The starting design is a 64-residue minibinder that lays two helices against the endoribonuclease Nob1 from Nitrososphaerota.

Target: MDFRILDASAFYAGVPFRSSSDCYTTSLVYDEIKHIKKNHDALGTLLETNRLKIREPDTNSTKAAAEAAKNTGDYPQLSKQDLSVIALGIELDGEIISDDFAISNVARNLGLKISPIMTQGIKDVGKWVHYCPGCKTNHESGKECPICATPLKRKLLKKQ

Starting binder: DEEEELIRLQFRIQYRLYREFKPEYRRLKRNGYDEEAEELQKLFYEIIDEIYDIFEELLEEVAQ

The two are predicted to dock like this:
Amino acid sequence: MDFRILDASAFYAGVPFRSSSDCYTTSLVYDEIKHIKKNHDALGTLLETNRLKIREPDTNSTKAAAEAAKNTGDYPQLSKQDLSVIALGIELDGEIISDDFAISNVARNLGLKISPIMTQGIKDVGKWVHYCPGCKTNHESGKECPICATPLKRKLLKKQ
Amino acid sequence: DEEEELIRLQFRIQYRLYREFKPEYRRLKRNGYDEEAEELQKLFYEIIDEIYDIFEELLEEVAQ
């Protein structure tokens, strides 16, 4: 199984929401993008269904990412979130999904796989439903579960 | 189909907004304009949340 590692841009482009099996990111990236679940819990649903996993890079991989970024001259441009993505790529020997030039430059220097976001096709586009986390039922509409009154969350179902 | 096209449009809009936001945020932070950078980021997050709300309504209309 190949590890696909997402930066923040991949989340806004919908990579984990549109298709695909398991995706990985770091807690620093998740902290940056977690605001998008304000009105519906799309990120929470990905985590509950193991379609998105949050993983911290180890210390050695973090140091290697920073050293590589300094060697390429990209270190001043990279956020701590960006460096954590590179570090996780090192640790897992994973594929980084990003269009960021600085991340791409460092990843290539390290010999890591990197793919642009545009190459991430949609295998199946799902249907958005309202999910009750209390009784684990799906509904077509509403803000509260008609069974238990629990506030409903948005969930993306795969077709078929 | 219509649902697939709406979902693709939503994420294309969000991605393009992020590409405009992030370089300007980095420029502001790098030059010491922290307050302006945080205000820009807040606006970006509010726009993304609004986009999700709009497309939720559109997707429900198409599903009927």

The binder's first helix sets aromatic rings against target A8, S9, Y12, A13, G14 and F17, while its second runs past target H35 to H40. Nothing here is measured in a lab: the structures are predicted, and each effect is judged by computation. Every variant is made from the best design so far and compared with it.

What happens when D1P, K22Q, F44Y and E60K arrive together? Binder D1 grazes target K159, K22 forms a salt bridge with target E32, F44 rests on target Y12, and E60 has no lasting partner. The variant is computed to be unfavorable and is dropped. It cannot be placed reliably on the target, and no single swap can be blamed.

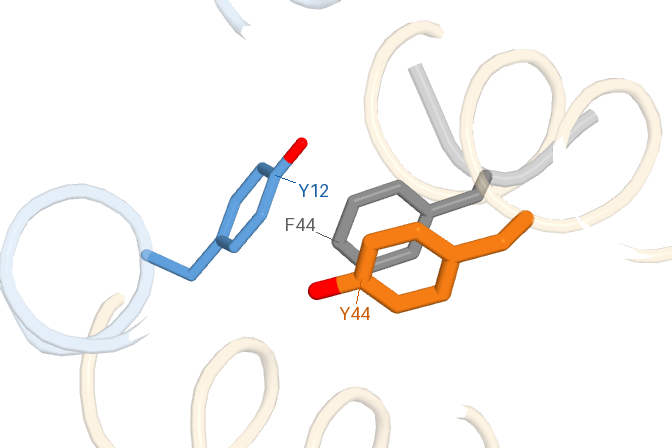
F44Y is shown beside target Y12, with the old side chain gray, the new one orange and the target's residues blue. Only one of the repeated predictions is pictured each time, with dashes for its possible hydrogen bonds; the text counts only contacts that most of the models share.

What does E60M do alone, at a second-helix site with no stable hold on the target? It is predicted to be neutral and is not kept. Methionine finds no partner either, which probably explains the indifference.

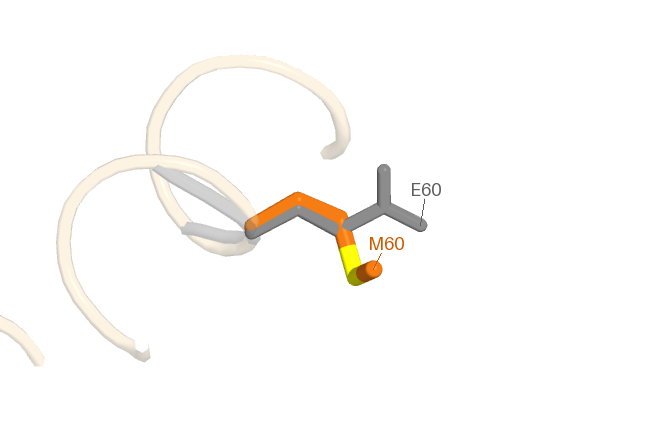
E60M is shown with the old binder laid onto the new pose and no target residue near enough to draw.

How does Y18T fare, replacing a first-helix ring that lies against target A8, S9 and Y12? The swap is predicted to be damaging, so tyrosine stays. No dependable binding arrangement emerges, plausibly because threonine is too short to cover that surface.

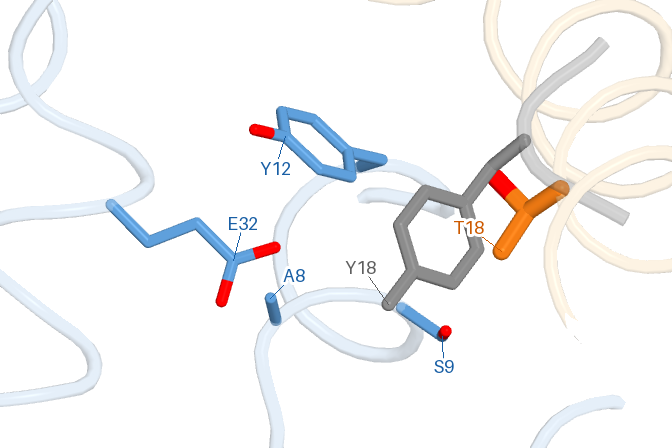
Y18T is shown with target A8, S9, Y12 and E32.

What follows from D53S, where the second-helix aspartate hydrogen-bonds to target N39? It is predicted to be tolerated, without gain, and is set aside. Serine makes no lasting contact, suggesting that this hydrogen bond contributes little.

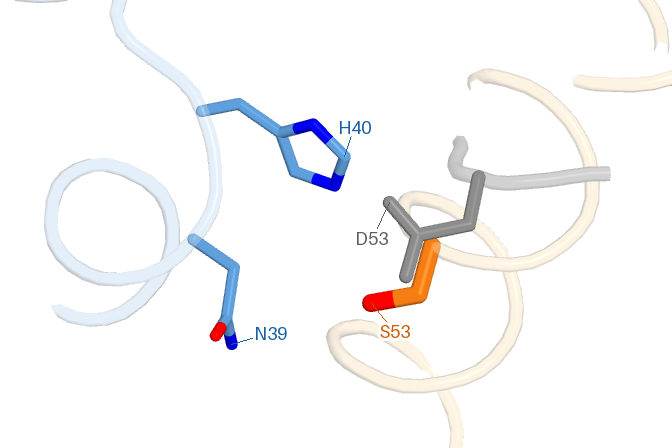
D53S is shown near target N39 and H40.

What about E4M with Y15H, both in the first helix? Binder E4 touches target V125, while Y15 lies against target S9, A13, D99 and I117 and hydrogen-bonds to that aspartate. The pair is computed to be neutral and is not adopted. M4 meets target W128, and H15 keeps the hydrogen bond while touching target A13 and I117. Binder K22 and Y45 lose their links to target E32, so gains and losses may cancel.

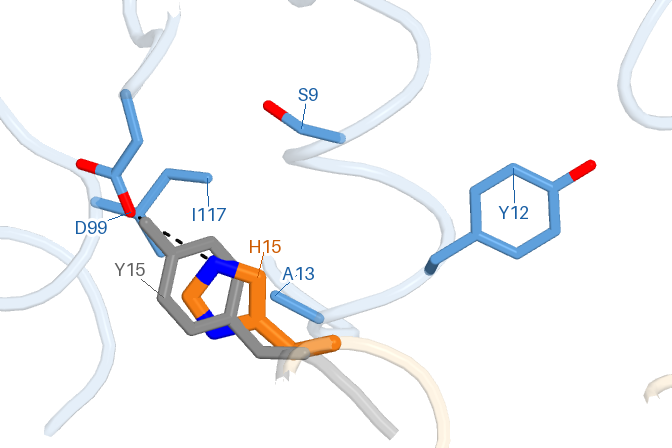
Y15H is shown among target S9, Y12, A13, D99 and I117.

Where do E4M, F11Y, R30N and D49E take the design? Binder E4 touches target V125, F11 covers target A13, G14, F17 and R18, R30 has no regular partner, and D49 leans on target K38. This variant is superior by the score, and all four swaps carry forward. M4 meets target W128, Y11 covers the same patch as before, and N30 hydrogen-bonds to the backbone of target P76. On the second helix, E49 touches target I36 and K38 and bonds to the backbone of target K37. The new backbone bonds may outweigh the links to target E32, which are again lost, but the credit cannot be divided.

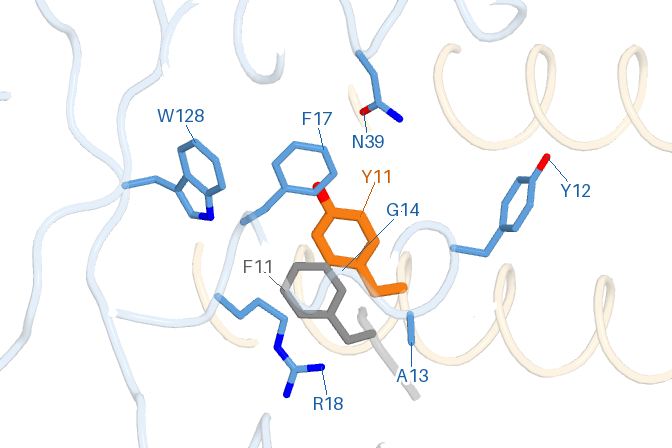
F11Y is shown with nearby target residues including A13, G14, F17 and R18.

What does reversing a charge with R8D do, where the first-helix arginine only brushes target R18 and V125? The swap is predicted to be advantageous and is kept. D8 forms a salt bridge with target R18, although binder Y52 leaves target I36. Replacing repulsion between two arginines with attraction is the likely reason.

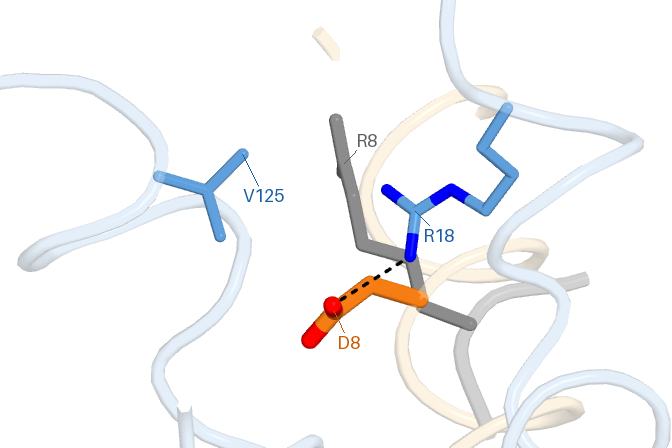
R8D is shown with target R18 and V125.

How do R19M, F21Y, Y52R and E61A fare as a set? Binder R19 grazes target D99, Y52 rests on target K38 and N39 and hydrogen-bonds to the latter, and F21 and E61 have no lasting contacts. The variant is inferior by the score and is discarded. M19 settles against target D99, R52 retains the contact with target K38 and the hydrogen bond, and Y21 and A61 remain unengaged. Contacts even appear elsewhere, with target W128 and D100, so the interface offers no clear explanation.

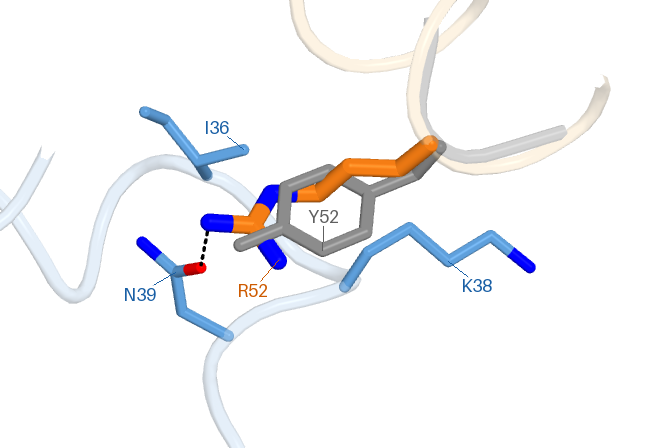
Y52R is shown with target I36, K38 and N39, the old binder laid onto the new pose.

Does it matter if E60D shortens a glutamate that has no regular target partner? The swap is computed to be unfavorable, and E60 stays. D60 just reaches target K143. Farther along the helix, Y45 and I48 leave target I36 and E49 loses a bond to the backbone of target K38, while other contacts form. That rearrangement may be the cost, though why it happens is unclear.

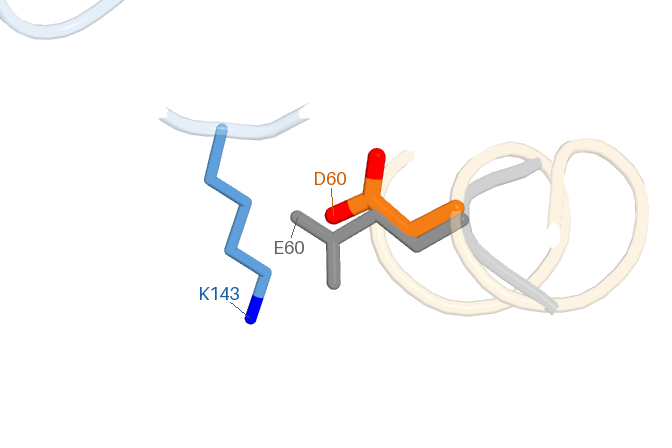
E60D is shown near target K143, the old binder laid onto the new pose.

And the same shortening in E49D? Binder E49 now lies along target I36, K37 and K38, hydrogen-bonding to the backbone of both lysines. The swap is predicted to be damaging and is rejected. D49 touches only target K37, and binder E56 loses its salt bridge to target K38 as neighboring contacts shift. Since the charge is unchanged, glutamate's extra methylene probably supplies the reach to the backbone.

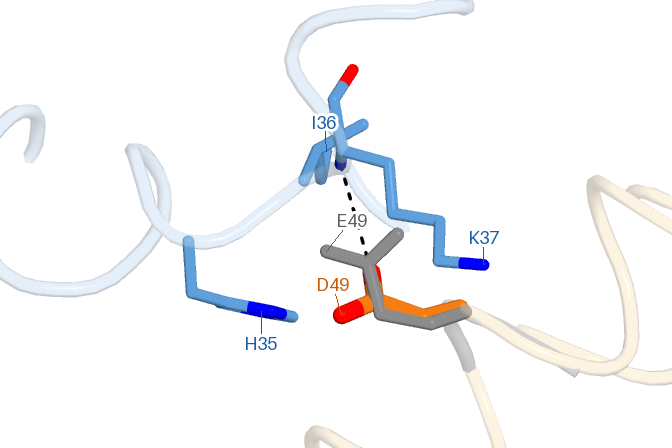
E49D is shown with target H35, I36 and K37, the old binder laid onto the new pose.

What comes of I48F with Y52E, one turn apart on the second helix? Binder I48 sits against target Y12 and I36, and Y52 against target K38 and N39. The pair is computed to be strongly unfavorable and is dropped. F48 adds a contact with target H35, and E52 bonds to the backbone of target K37. However, the binder shifts, and Q14 and E49 lose their bonds to the backbone of target Y12 and K37, respectively. Crowding by the ring, or another acid close to binder E49, could be responsible.

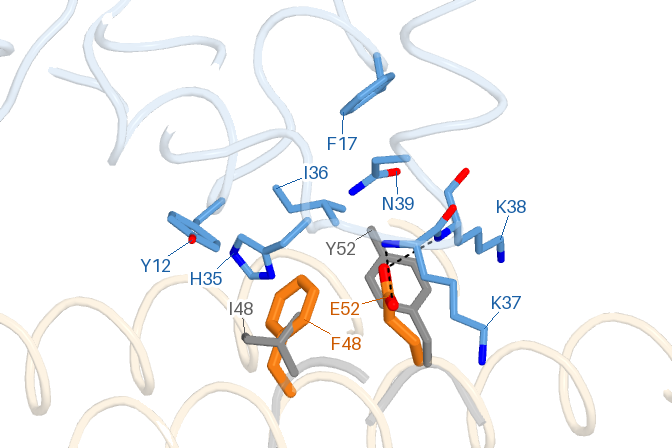
I48F and Y52E are shown with target residues including Y12, H35, I36 and K37.

What do Y11S, Q14W, F44I and D53Q do together? Binder Y11 covers target A13, G14, F17 and R18, Q14 bonds to the backbone of target Y12, F44 rests on that same tyrosine, and D53 pairs with target K38. The variant is predicted to be severely damaging and is abandoned. It has no trustworthy placement on the target, perhaps because several anchors change at once.

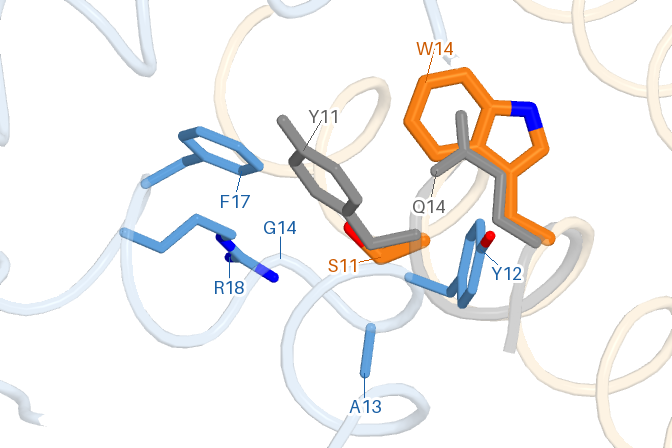
Y11S and Q14W are shown with target Y12, A13, G14, F17 and R18, the variant laid onto the earlier design's pose.

How does Y52I turn out, given that the tyrosine touches target K38 and N39 and hydrogen-bonds to the asparagine? It is computed to be favorable and joins the best design so far. I52 lies against target K38, as binder D53 now does, while E56 gives up its salt bridge to that lysine. A compact hydrophobic side chain may fit the lysine's hydrocarbon stem better, and the hydrogen bond appears dispensable.

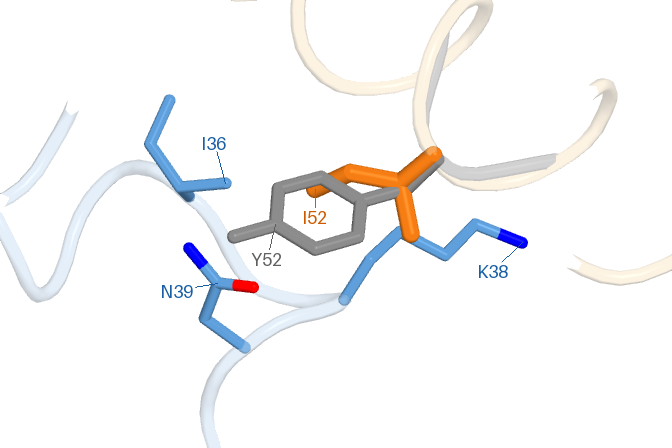
Y52I is shown with target I36, K38 and N39, the old binder laid onto the new pose.

What is the effect of I7T, where the first-helix isoleucine leans on target W128? The variant is about level by the score, and I7 remains. T7 touches target R18 instead, and binder Y18 picks up target A8, which may amount to an even trade.

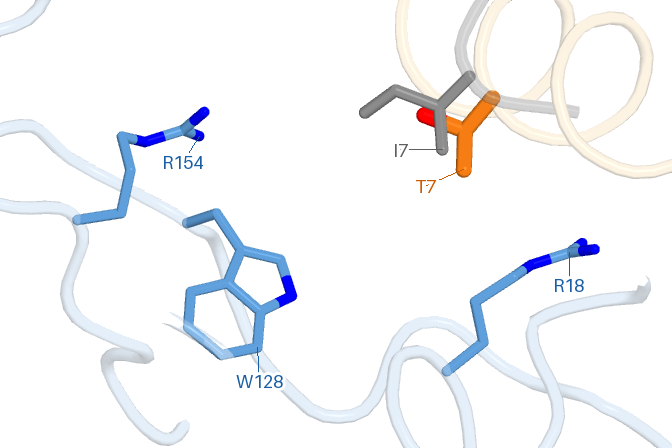
I7T is shown with target R18, W128 and R154.

What if E60K alone flips the charge of the unpartnered glutamate? The swap is predicted to be tolerated but brings no benefit, so it is left out. Lysine also makes no lasting target contact, suggesting that charge matters little here.

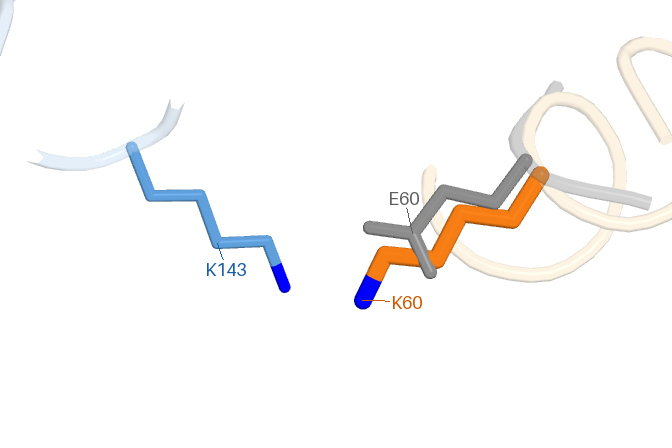
E60K is shown near target K143.

What does Y11T do by itself, replacing the ring that spans target A13, G14, F17 and R18? The variant is far inferior by the score, and Y11 stays. Threonine still touches target A13 and G14 and hydrogen-bonds to target R18, but it misses target F17. The binder moves, and E49 loses part of its grip on target K37 and K38. A broad ring here seems to help seat both helices.

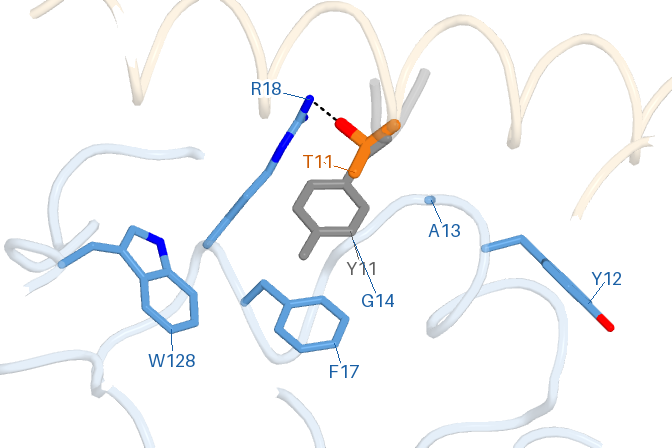
Y11T is shown with target residues including A13, G14, F17 and R18.

What happens when Y15H is paired with R19M? Binder Y15 now touches target A13, I117 and M118 and hydrogen-bonds to target D99, while R19 has no stable partner. The pair is predicted to be advantageous, and both swaps are kept. H15 lies against target S9, A13 and D99 with the hydrogen bond preserved, and M19 also rests on that aspartate. Binder Y18 gains target A8, and R26 and N30 bond to the backbone of target P76. The smaller ring and uncharged neighbor may let the first helix settle more snugly. Each swap appears earlier in a variant that brings no gain, so the benefit may depend on their pairing or their surroundings.

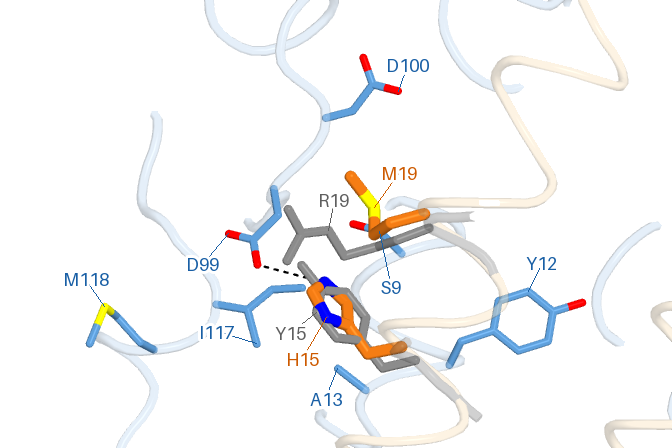
Y15H and R19M are shown with target residues including S9, A13, D99 and I117.

The best design overall carries E4M, R8D, F11Y, Y15H, R19M, R30N, D49E and Y52I. It is far superior to the start by the score, and its interface is predicted with confidence.

Final binder: DEEMELIDLQYRIQHRLYMEFKPEYRRLKNNGYDEEAEELQKLFYEIIEEIIDIFEELLEEVAQ

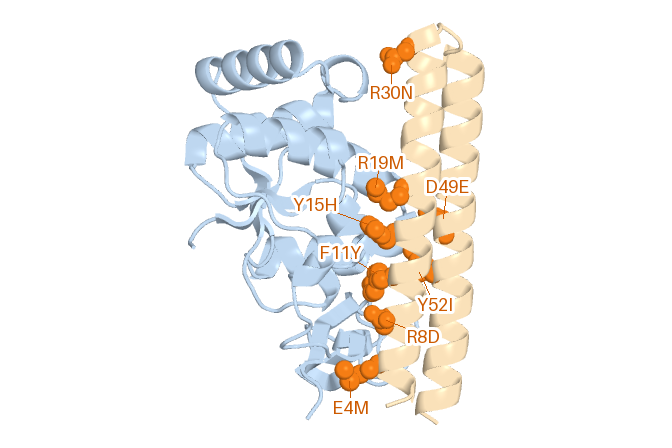
The final complex is shown with the target pale blue, the binder pale orange and the side chains that differ from the start as orange spheres.

So what does this target want from a binder? On the first helix, the predictions favor aromatic rings at position 11, over target A13, G14 and F17, and at position 18, over target A8, S9 and Y12. They also favor an acid at position 8, facing target R18. Histidine 15 and methionine 19 are supported as a pair around target D99, and M4 and N30 only as members of a group. Binder Q14, F44 and I48 surround target Y12, though none is tested alone.

On the second helix, the predictions favor glutamate at position 49, long enough to reach the backbone of target K37 and K38, and a compact hydrophobic residue at position 52 against target K38. Positions 7, 53 and 60 allow some variation, although aspartate at 60 is disfavored. The other changes to avoid for predicted binding are trading the rings at 11 or 18 for small side chains, shortening the acid at 49, facing target R18 with arginine at 8, and combining a bulky ring at 48 with an acid at 52.